# Mutating a minibinder against a DUF4864 protein

The binder covers an exposed strand edge, the neighboring sheet face and a helical patch on its target, a DUF4864 domain-containing protein from a Rhodospirillales bacterium. Every structure and outcome here comes from a computer model, with no binding measured.

Target, possibly a single domain: MKGLVPLITLIVSLFGPRVADATTLQPTELDRDDRFTIEYVVRAQLMAFREDDAERAFAYVTPHIRHRFHTAEAFVRMVRDRYPPVYRPGSVEFAEIRLTNDGALQTVFIVGPNDIAVMAHFLLQRQASGDWRIAGCSLQESDARAA

Starting binder: SILDAFLEAVSSPSPSSTPLALFIYPNGRVDIDYVDENGDVRTVTVSEEDAEDKEDYFASAVEKLEEIIEESR

Here is the predicted structure of the unmutated complex.
């Protein structure tokens, strides 16, 4: 049984190291231009959702996410169905950026449809090109009485 | 923390799944969304039934996420 696992792992390693090298380019410090760009990317994606600009909203995510969804329309439909505060952000307040080993974490407070308030942490990763792209998100919904 | 585990999962890509989002509810429930190799979004839910108190609940959520990462590798 254990022999099959090592063989499969070896095959993945032939292709994985090159992808992993791209993901290890995360900086250990953020300068002023980085912070401005990170906030811009998140703000631009939120605006794209509000403007129903699927191609622009999809342009700001990492290649891994893009390859999983294949089309901008599929990605936006998923966001609409699963993350209404991100799809239709009403009140948006940008807060701190925290650097992590996995990239930059942009905190955003969003009040979405039905007055649902969330604290969002958008994880951005610096790409080999130098661009920043959204790799994932954490949403913490406020207590119903927080409004 | 569950957030730290999620961030690590996002940064360690898998051939079979890509972590997408972590959703934390007011009652302490955690949903972990990931997209599989077919482009389907899947959810793993960790609830209070998996633990006796909030500290055990978060430890259970971390263990669940680690299982997903391991199965995705």
């Amino acid at each position: 049984m254990k022999g099959l696992v090592p063989l499969i792992t070896l095959i993945v390693s032939l292709f994985g190291p090159r992808v992993a090298d791209a993901t290890t380019l995360q900086p250990t410090e953020l300068d002023r231009d980085d912070r401005f760009t990170i906030e811009y990317v998140v703000r631009a994606q939120l605006m794209a959702f509000r403007e129903d600009d699927a191609e622009r909203a999809f342009a700001y995510v990492t290649p891994h996410i893009r390859h999983r969804f294949h089309t901008a329309e599929a990605f936006v439909r998923m966001v609409r169905d699963r993350y209404p505060p991100v799809y239709r952000p009403g009140s948006v307040e940008f807060a701190e950026i925290r650097l992590t080993n996995d990239g930059a974490l942009q905190t955003v407070f969003i009040v979405g449809p039905n007055d649902i308030a969330v604290m969002a942490h958008f994880l951005l990763q610096r790409q080999a090109s130098g661009d920043w792209r959204i790799a994932g998100c954490s949403l913490q919904e406020s207590d119903a009485r927080a409004a | 923390s569950i957030l730290d585990a999620f961030l690590e999962a996002v940064s360690s890509p898998s051939p079979s799944s890509t972590p997408l989002a972590l959703f934390i509810y007011p009652n302490g429930r955690v949903d972990i969304d990931y997209v599989d190799e077919n482009g389907d979004v899947r959810t793993v839910t960790v609830s209070e039934e998996d633990a006796e108190d909030k500290e055990d609940y978060f430890a259970s959520a971390v263990e669940k996420l680690e299982e997903i990462i391991e199965e995705s590798r």

All mutations are in the binder. Each trial modifies, and is compared with, the best design so far, initially the starting binder.

## Trial 1: p.Phe23Met and p.Thr43Gln

What do flexible side chains in strands 1 and 3 do?

Prediction: The calculation has no real preference, and neither mutation is kept. Met23 retains phenylalanine's contact with target Leu139 but trades Glu141 for Tyr83. Gln43, like threonine, hydrogen-bonds to target Arg82, while binder Val41 loses its backbone bond to that arginine.

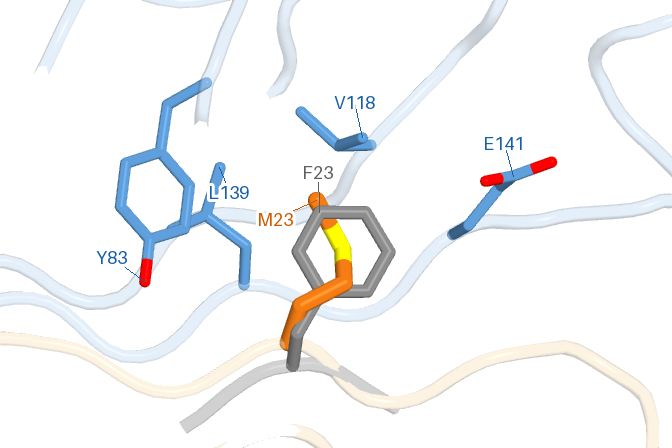
p.Phe23Met near target Tyr83, Leu139 and Glu141, with the old side chain gray, the new orange and target residues blue. Only one of the repeated predictions is pictured each time, with dashes for its possible hydrogen bonds; the text counts only contacts that most of the models share.

## Trial 2: p.Ser11Arg, p.Ser17His and p.Leu20Ala

How do changes spanning helix 1, the following loop and strand 1 fare?

Prediction: They are expected to hurt greatly, leaving no reliable complex. Beforehand, Ser11 hydrogen-bonds to target Asp102 and Gln125, Ser17 grazes Arg68, and Leu20 rests against Phe69 and Met78. Losing leucine's hydrophobic bulk may matter, but no mutation is isolated.

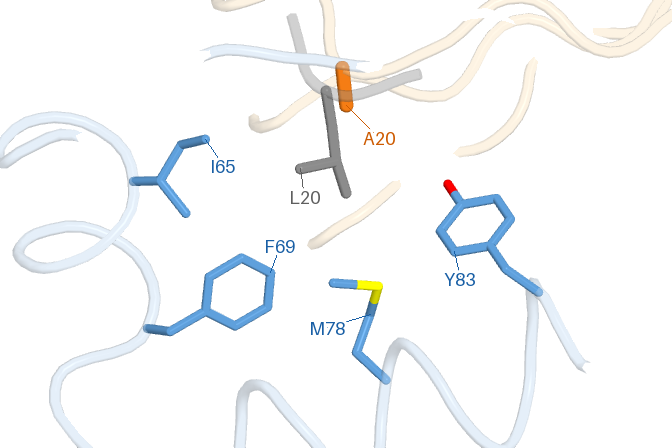
p.Leu20Ala, overlaid on the earlier pose, near target Ile65, Phe69, Met78 and Tyr83.

## Trial 3: p.Val41Thr

What does a hydroxyl in strand 3 do?

Prediction: This is a far poorer predicted binder, with no dependable placement. Val41 lies against target Phe69 and Arg82. Threonine has nearly the same shape, so the likely problem is polarity beside the aromatic ring.

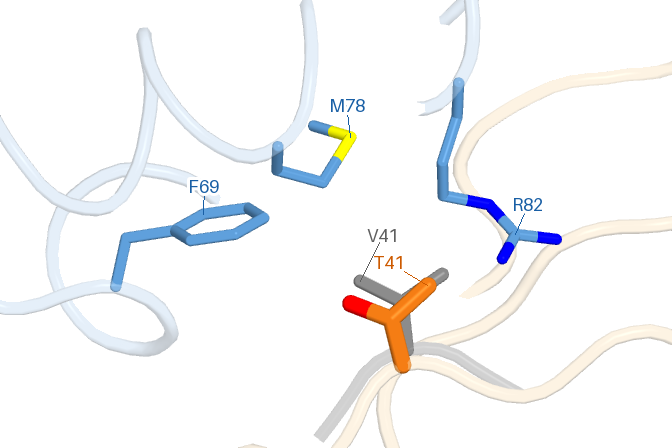
p.Val41Thr near target Phe69, Met78 and Arg82.

## Trial 4: p.Phe23Ile

How does isoleucine compare with phenylalanine in strand 1?

Prediction: It is predicted to improve binding and is carried forward. Position 23 shifts its contacts from target Leu139 and Glu141 to Tyr83, while binder Leu20 gains Ile65 and binder Tyr25 gains Glu141. Methionine also reaches Tyr83 in trial 1, so the advantage may lie in isoleucine's beta-branched shape, which suits strands.

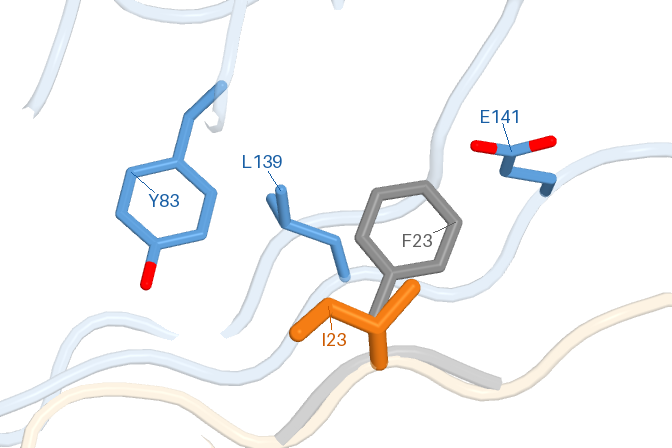
p.Phe23Ile near target Tyr83, Leu139 and Glu141.

## Trial 5: p.Thr18Glu and p.Leu22His

What follows from a more polar strand 1?

Prediction: The pair is strongly disfavored, and the model cannot settle on a pose. Thr18 originally touches target His64 and hydrogen-bonds to Arg68. Leu22 contacts target Ser138 and pairs its backbone with Cys137 and Leu139. Either replacement could disturb this strand pairing.

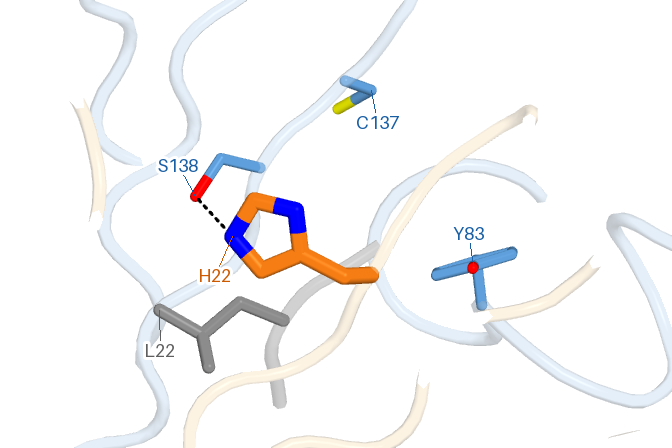
p.Leu22His near target Tyr83, Cys137 and Ser138.

## Trial 6: p.Leu3Ala

What happens when a leucine early in helix 1 shrinks?

Prediction: Binding is predicted to be severely impaired, with no trustworthy pose. Leu3 only brushes target Arg98, Leu105, His121 and Ser138, so its contacts hardly explain this. It may help hold the helix in place.

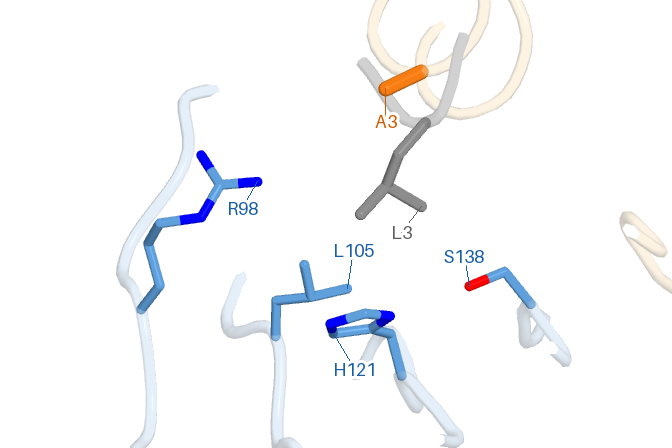
p.Leu3Ala, overlaid on the earlier pose, near target Arg98, Leu105, His121 and Ser138.

## Trial 7: p.Pro26Lys and p.Tyr57Phe

What comes of a lysine after strand 1 and a phenylalanine in helix 2?

Prediction: This is a better predicted binder, and both mutations stay. Where proline simply touches target Glu141 and Asp143, Lys26 makes a backbone hydrogen bond to Glu141 and a salt bridge with Asp143. Binder Asp31 also gains a salt bridge with target Arg82, as Val41 and Thr43 lose contacts there.

Unlike proline, lysine offers a backbone NH and a positive charge, plausibly suiting this acidic stretch. Position 57 has no steady target contact either way, though its contribution cannot be excluded.

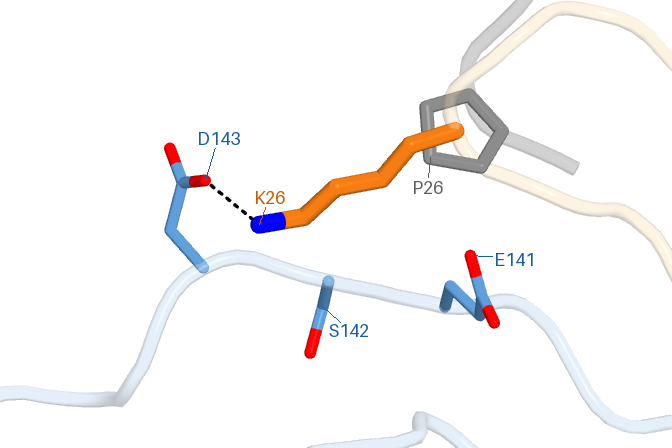
p.Pro26Lys near target Glu141, Ser142 and Asp143.

## Trial 8: p.Val10Ala

What is the effect of trimming this valine in helix 1?

Prediction: It is expected to hurt. Valine nestles against target Leu123 and Ala135, which alanine scarcely reaches. Binder Leu7 also loses target Asp102, and Ser11 its bond to Gln125, suggesting a loosened helix.

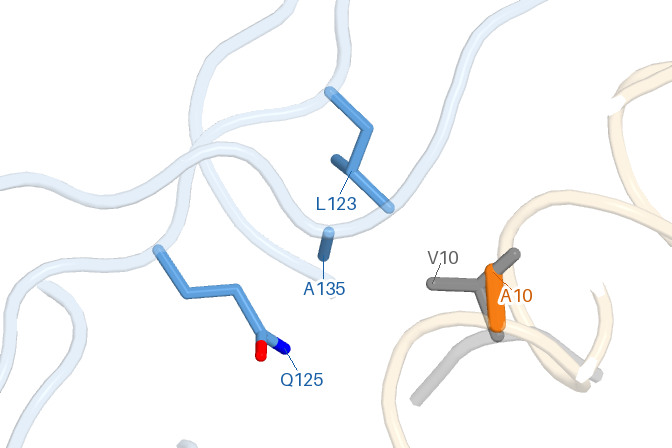
p.Val10Ala near target Leu123, Gln125 and Ala135.

## Trial 9: p.Ser11Gly and p.Val35Ile

How does glycine in helix 1 combine with isoleucine in strand 2?

Prediction: Predicted binding is essentially unchanged, and neither is adopted. Gly11 gives up serine's hydrogen bonds to target Asp102 and Gln125, while Ile35 keeps valine's contacts with Arg68 and Phe69. Binder Asp36 gains a backbone bond to Arg68 as Ser14 and Pro15 lose theirs. The contacts do not explain why these losses cost so little.

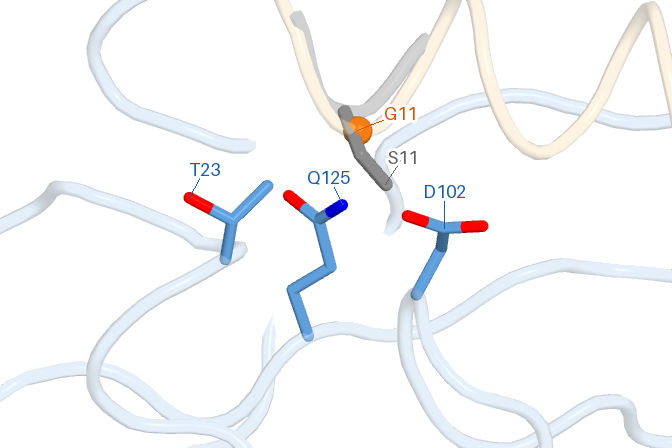
p.Ser11Gly near target Thr23, Asp102 and Gln125.

## Trial 10: p.Pro13Arg, p.Leu22Met and p.Asp36Thr

What do substitutions in the first loop and strands 1 and 2 produce?

Prediction: The calculation strongly favors them, and all three enter the best design so far. Arg13 hydrogen-bonds to target Gln125, where proline has no lasting contact. Met22 preserves leucine's strand pairing and contact with target Ser138, and Thr36, like aspartate, only skims Arg68.

Binder Phe6 also gains target Cys137, and Ser16 a backbone bond to Arg68. Arginine's long reach may help, but the credit belongs to the set.

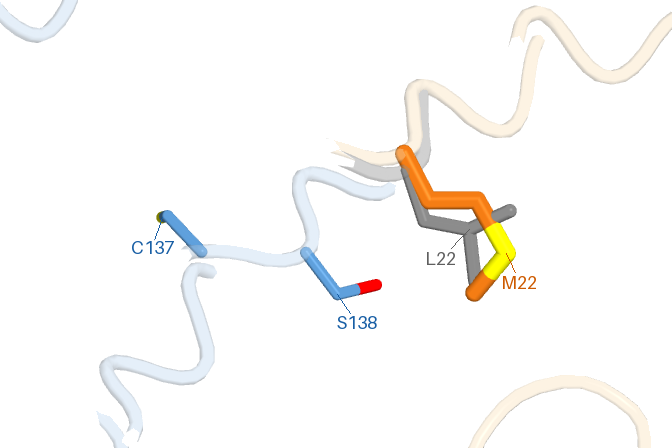
p.Leu22Met near target Cys137 and Ser138.

## Trial 11: p.Glu8Arg, p.Ser11Gly and p.Asp31Glu

How do two changes in helix 1 and one in strand 2 fare together?

Prediction: They yield a poorer predicted binder. Position 8 remains marginal to target Asp102, and Glu31 preserves the salt bridge with Arg82. Gly11 again forfeits serine's hydrogen bonds, and binder Leu7 loses Asp102. These losses may contribute, but the causes are not separated.

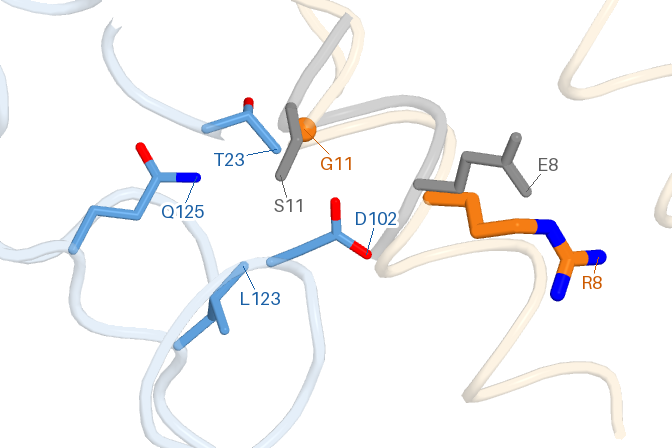
p.Ser11Gly and p.Glu8Arg near target Thr23, Asp102, Leu123 and Gln125.

## Trial 12: p.Ser11Gly and p.Val35Ile

What does trial 9's pair do in the current design?

Prediction: This time it is expected to hurt. Ile35 adds a backbone bond to target Arg68, but binder Ser14 loses one, and serine's bonds at position 11 vanish. The same mutations can evidently fare differently in a different background.

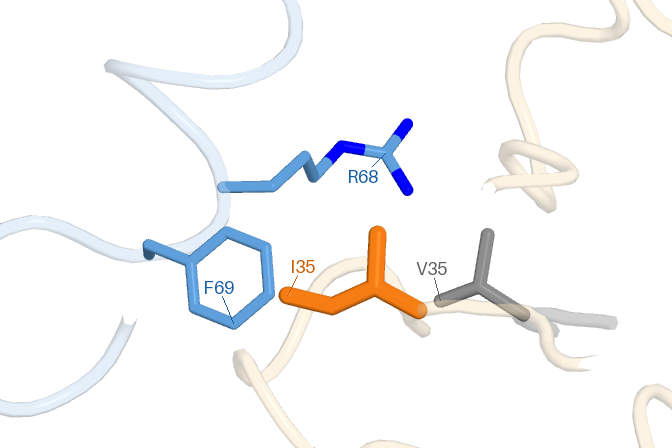
p.Val35Ile near target Arg68 and Phe69.

## Trial 13: p.Val35Ile

What does this strand 2 mutation do alone?

Prediction: It is disfavored by the calculation. Both side chains touch target Arg68 and Phe69, and binder Leu3 even gains target Leu105. The contacts leave the decline unexplained, but glycine at position 11 need not be the cause in trial 12.

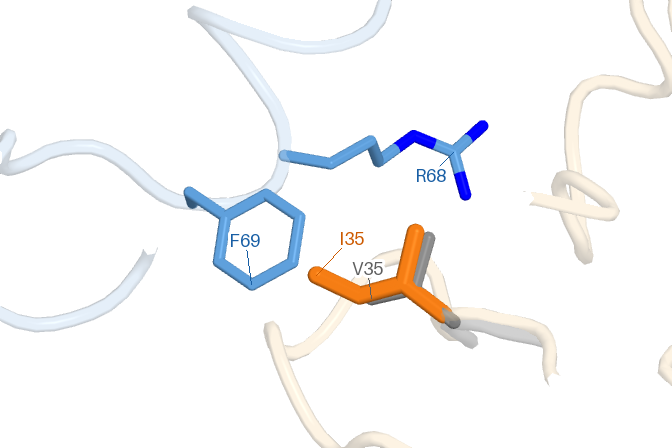
p.Val35Ile near target Arg68 and Phe69, with the old binder overlaid on the new pose.

## Trial 14: p.Ser11Glu, p.Met22Lys and p.Glu37Met

What comes of rearranging charges in helix 1, strand 1 and a loop?

Prediction: The variant is a much poorer predicted binder, and its position is uncertain. Glu11 replaces a hydrogen-bonding partner of target Asp102 with a like charge. Lys22 brings charge to the strand pairing beside target Ser138. Either could be costly, whereas the original Glu37 hardly meets target Arg68.

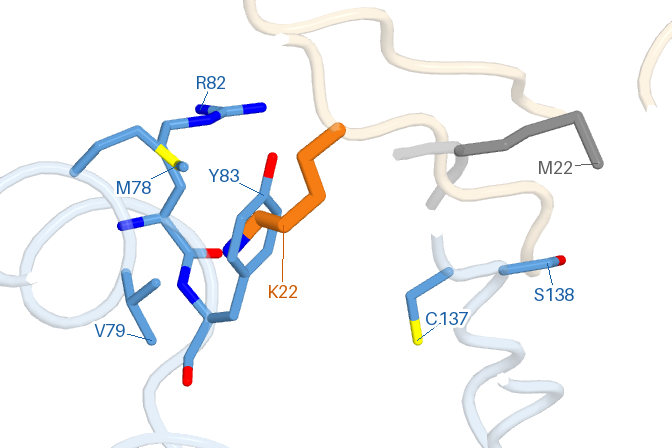
p.Met22Lys, overlaid on the earlier pose, near target Met78, Arg82, Tyr83, Cys137 and Ser138.

## Trial 15: p.Leu7Ile and p.Asp31Glu

How do conservative swaps in helix 1 and strand 2 fare?

Prediction: They are predicted to impair binding. Ile7 keeps leucine's contacts with target Asp102, Leu105 and Leu123, and Glu31 still pairs with Arg82. Binder Ser11 loses its bond to Asp102, perhaps because beta branching shifts the helix, though neither mutation is tested alone here.

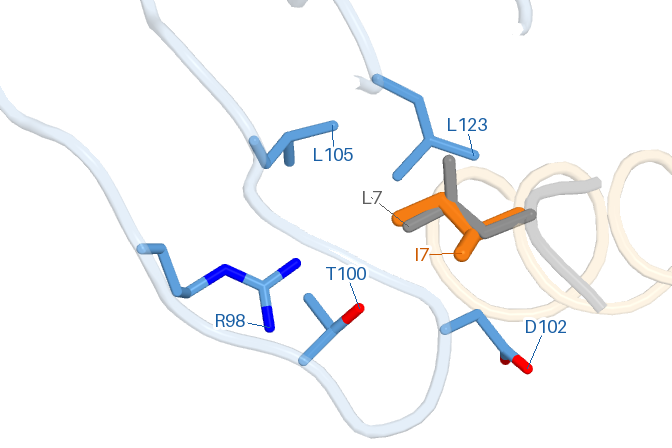
p.Leu7Ile near target Arg98, Thr100, Asp102, Leu105 and Leu123.

## Trial 16: p.Glu8Arg

What does this charge reversal in helix 1 do by itself?

Prediction: It is expected to hurt. Arginine might seem a natural partner for target Asp102, but like glutamate it only grazes that residue and forms no salt bridge. The contacts offer no reason for the drop.

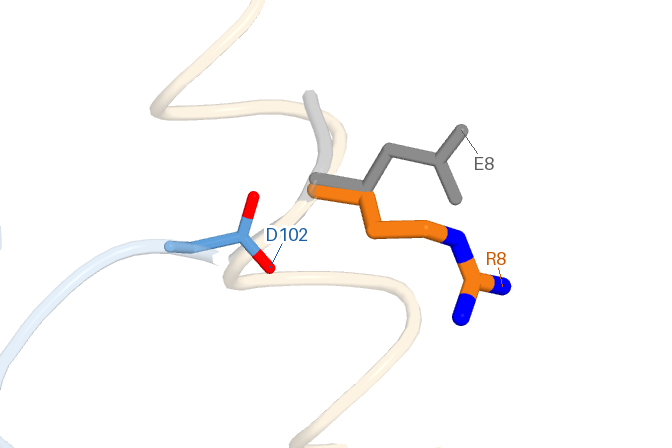
p.Glu8Arg near target Asp102.

## Trial 17: p.Pro15Ser

What happens when serine replaces this proline in the first loop?

Prediction: The calculation disfavors it. The backbone hydrogen bond to target Arg68 survives, so proline's value may be in stiffening the loop.

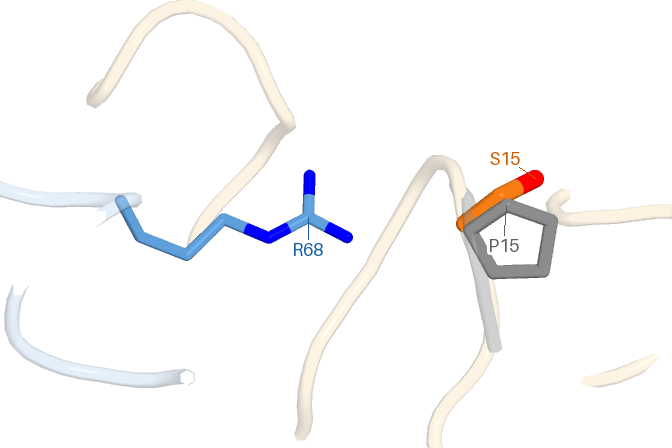
p.Pro15Ser near target Arg68.

## Trial 18: p.Val10Gln, p.Pro15Ser and p.Asp33Glu

What follows when that loop mutation joins changes in helix 1 and strand 2?

Prediction: Predicted binding is heavily impaired, and no credible pose emerges. Gln10 puts a polar group where valine meets target Leu123 and Ala135. Glu33 lengthens an aspartate that bonds to both Arg82 and Tyr83 of the target. Either may compound the cost of Ser15.

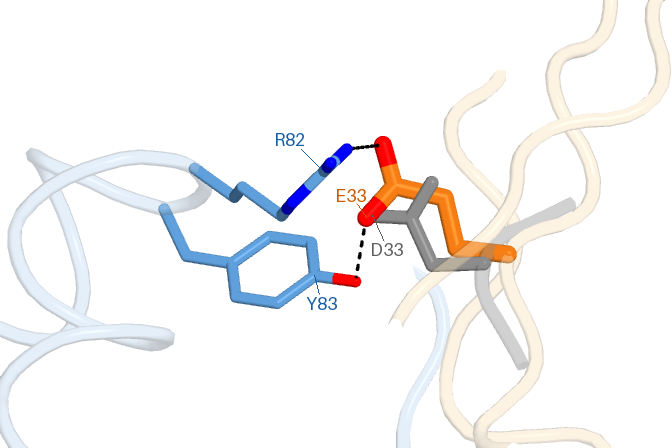
p.Asp33Glu near target Arg82 and Tyr83.

## Trial 19: p.Asp31Glu

What does lengthening this strand 2 acid do alone?

Prediction: It gives a far poorer predicted binder. The salt bridge with target Arg82 persists, so the contacts do not account for the loss. Trials 11 and 15 include this mutation yet decline less, suggesting that effects do not simply add.

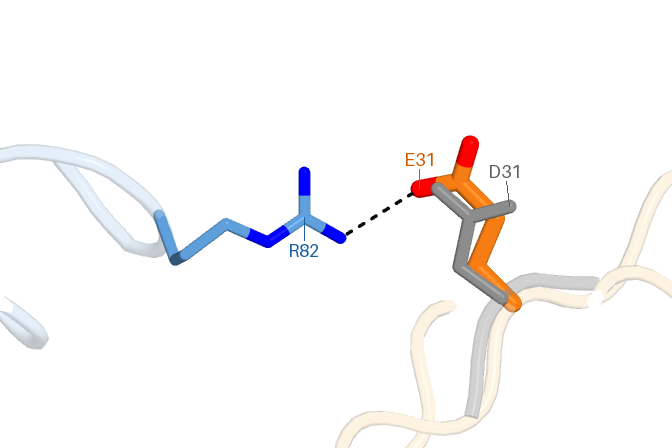
p.Asp31Glu near target Arg82.

## What the target wants from a binder

The overall best design comes from trial 10 and carries p.Pro13Arg, p.Leu22Met, p.Phe23Ile, p.Pro26Lys, p.Asp36Thr and p.Tyr57Phe. It is a far better predicted binder than the start, with a confidently modelled interface.

Final binder: SILDAFLEAVSSRSPSSTPLAMIIYKNGRVDIDYVTENGDVRTVTVSEEDAEDKEDFFASAVEKLEEIIEESR

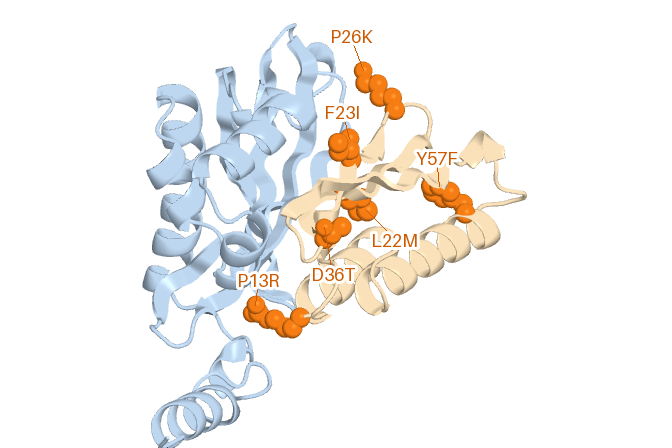
The final complex, with the target pale blue, the binder pale orange and side chains that differ from the start as orange spheres.

The predictions favor a binder strand whose residues 20, 22 and 24 pair through their backbones with target Cys137, Leu139 and Glu141. Hydrophobic side chains accompany it: binder Leu20, Val35 and Val41 around target Phe69, Met22 by Ser138, and Ile23 against Tyr83. In helix 1, they favor keeping Leu3, Leu7 and Val10 over the sheet face bearing target His121, Leu105 and Leu123.

Polar partners complete the modelled interface. Binder Ser11 bonds to target Asp102 and Gln125, Arg13 to Gln125, and the loop around Pro15 to Arg68. Binder Asp31 and Asp33 supply short acids for target Arg82, while Lys26 lies along its acidic Glu141–Asp143 stretch.

The calculations disfavor shrinking binder Leu3 or Val10, making Val41 polar, enlarging Asp31 or Val35, and introducing Arg8 or Ser15. Histidine or lysine at position 22 and changes to Ser11 also warrant caution, although these are tested only in combinations.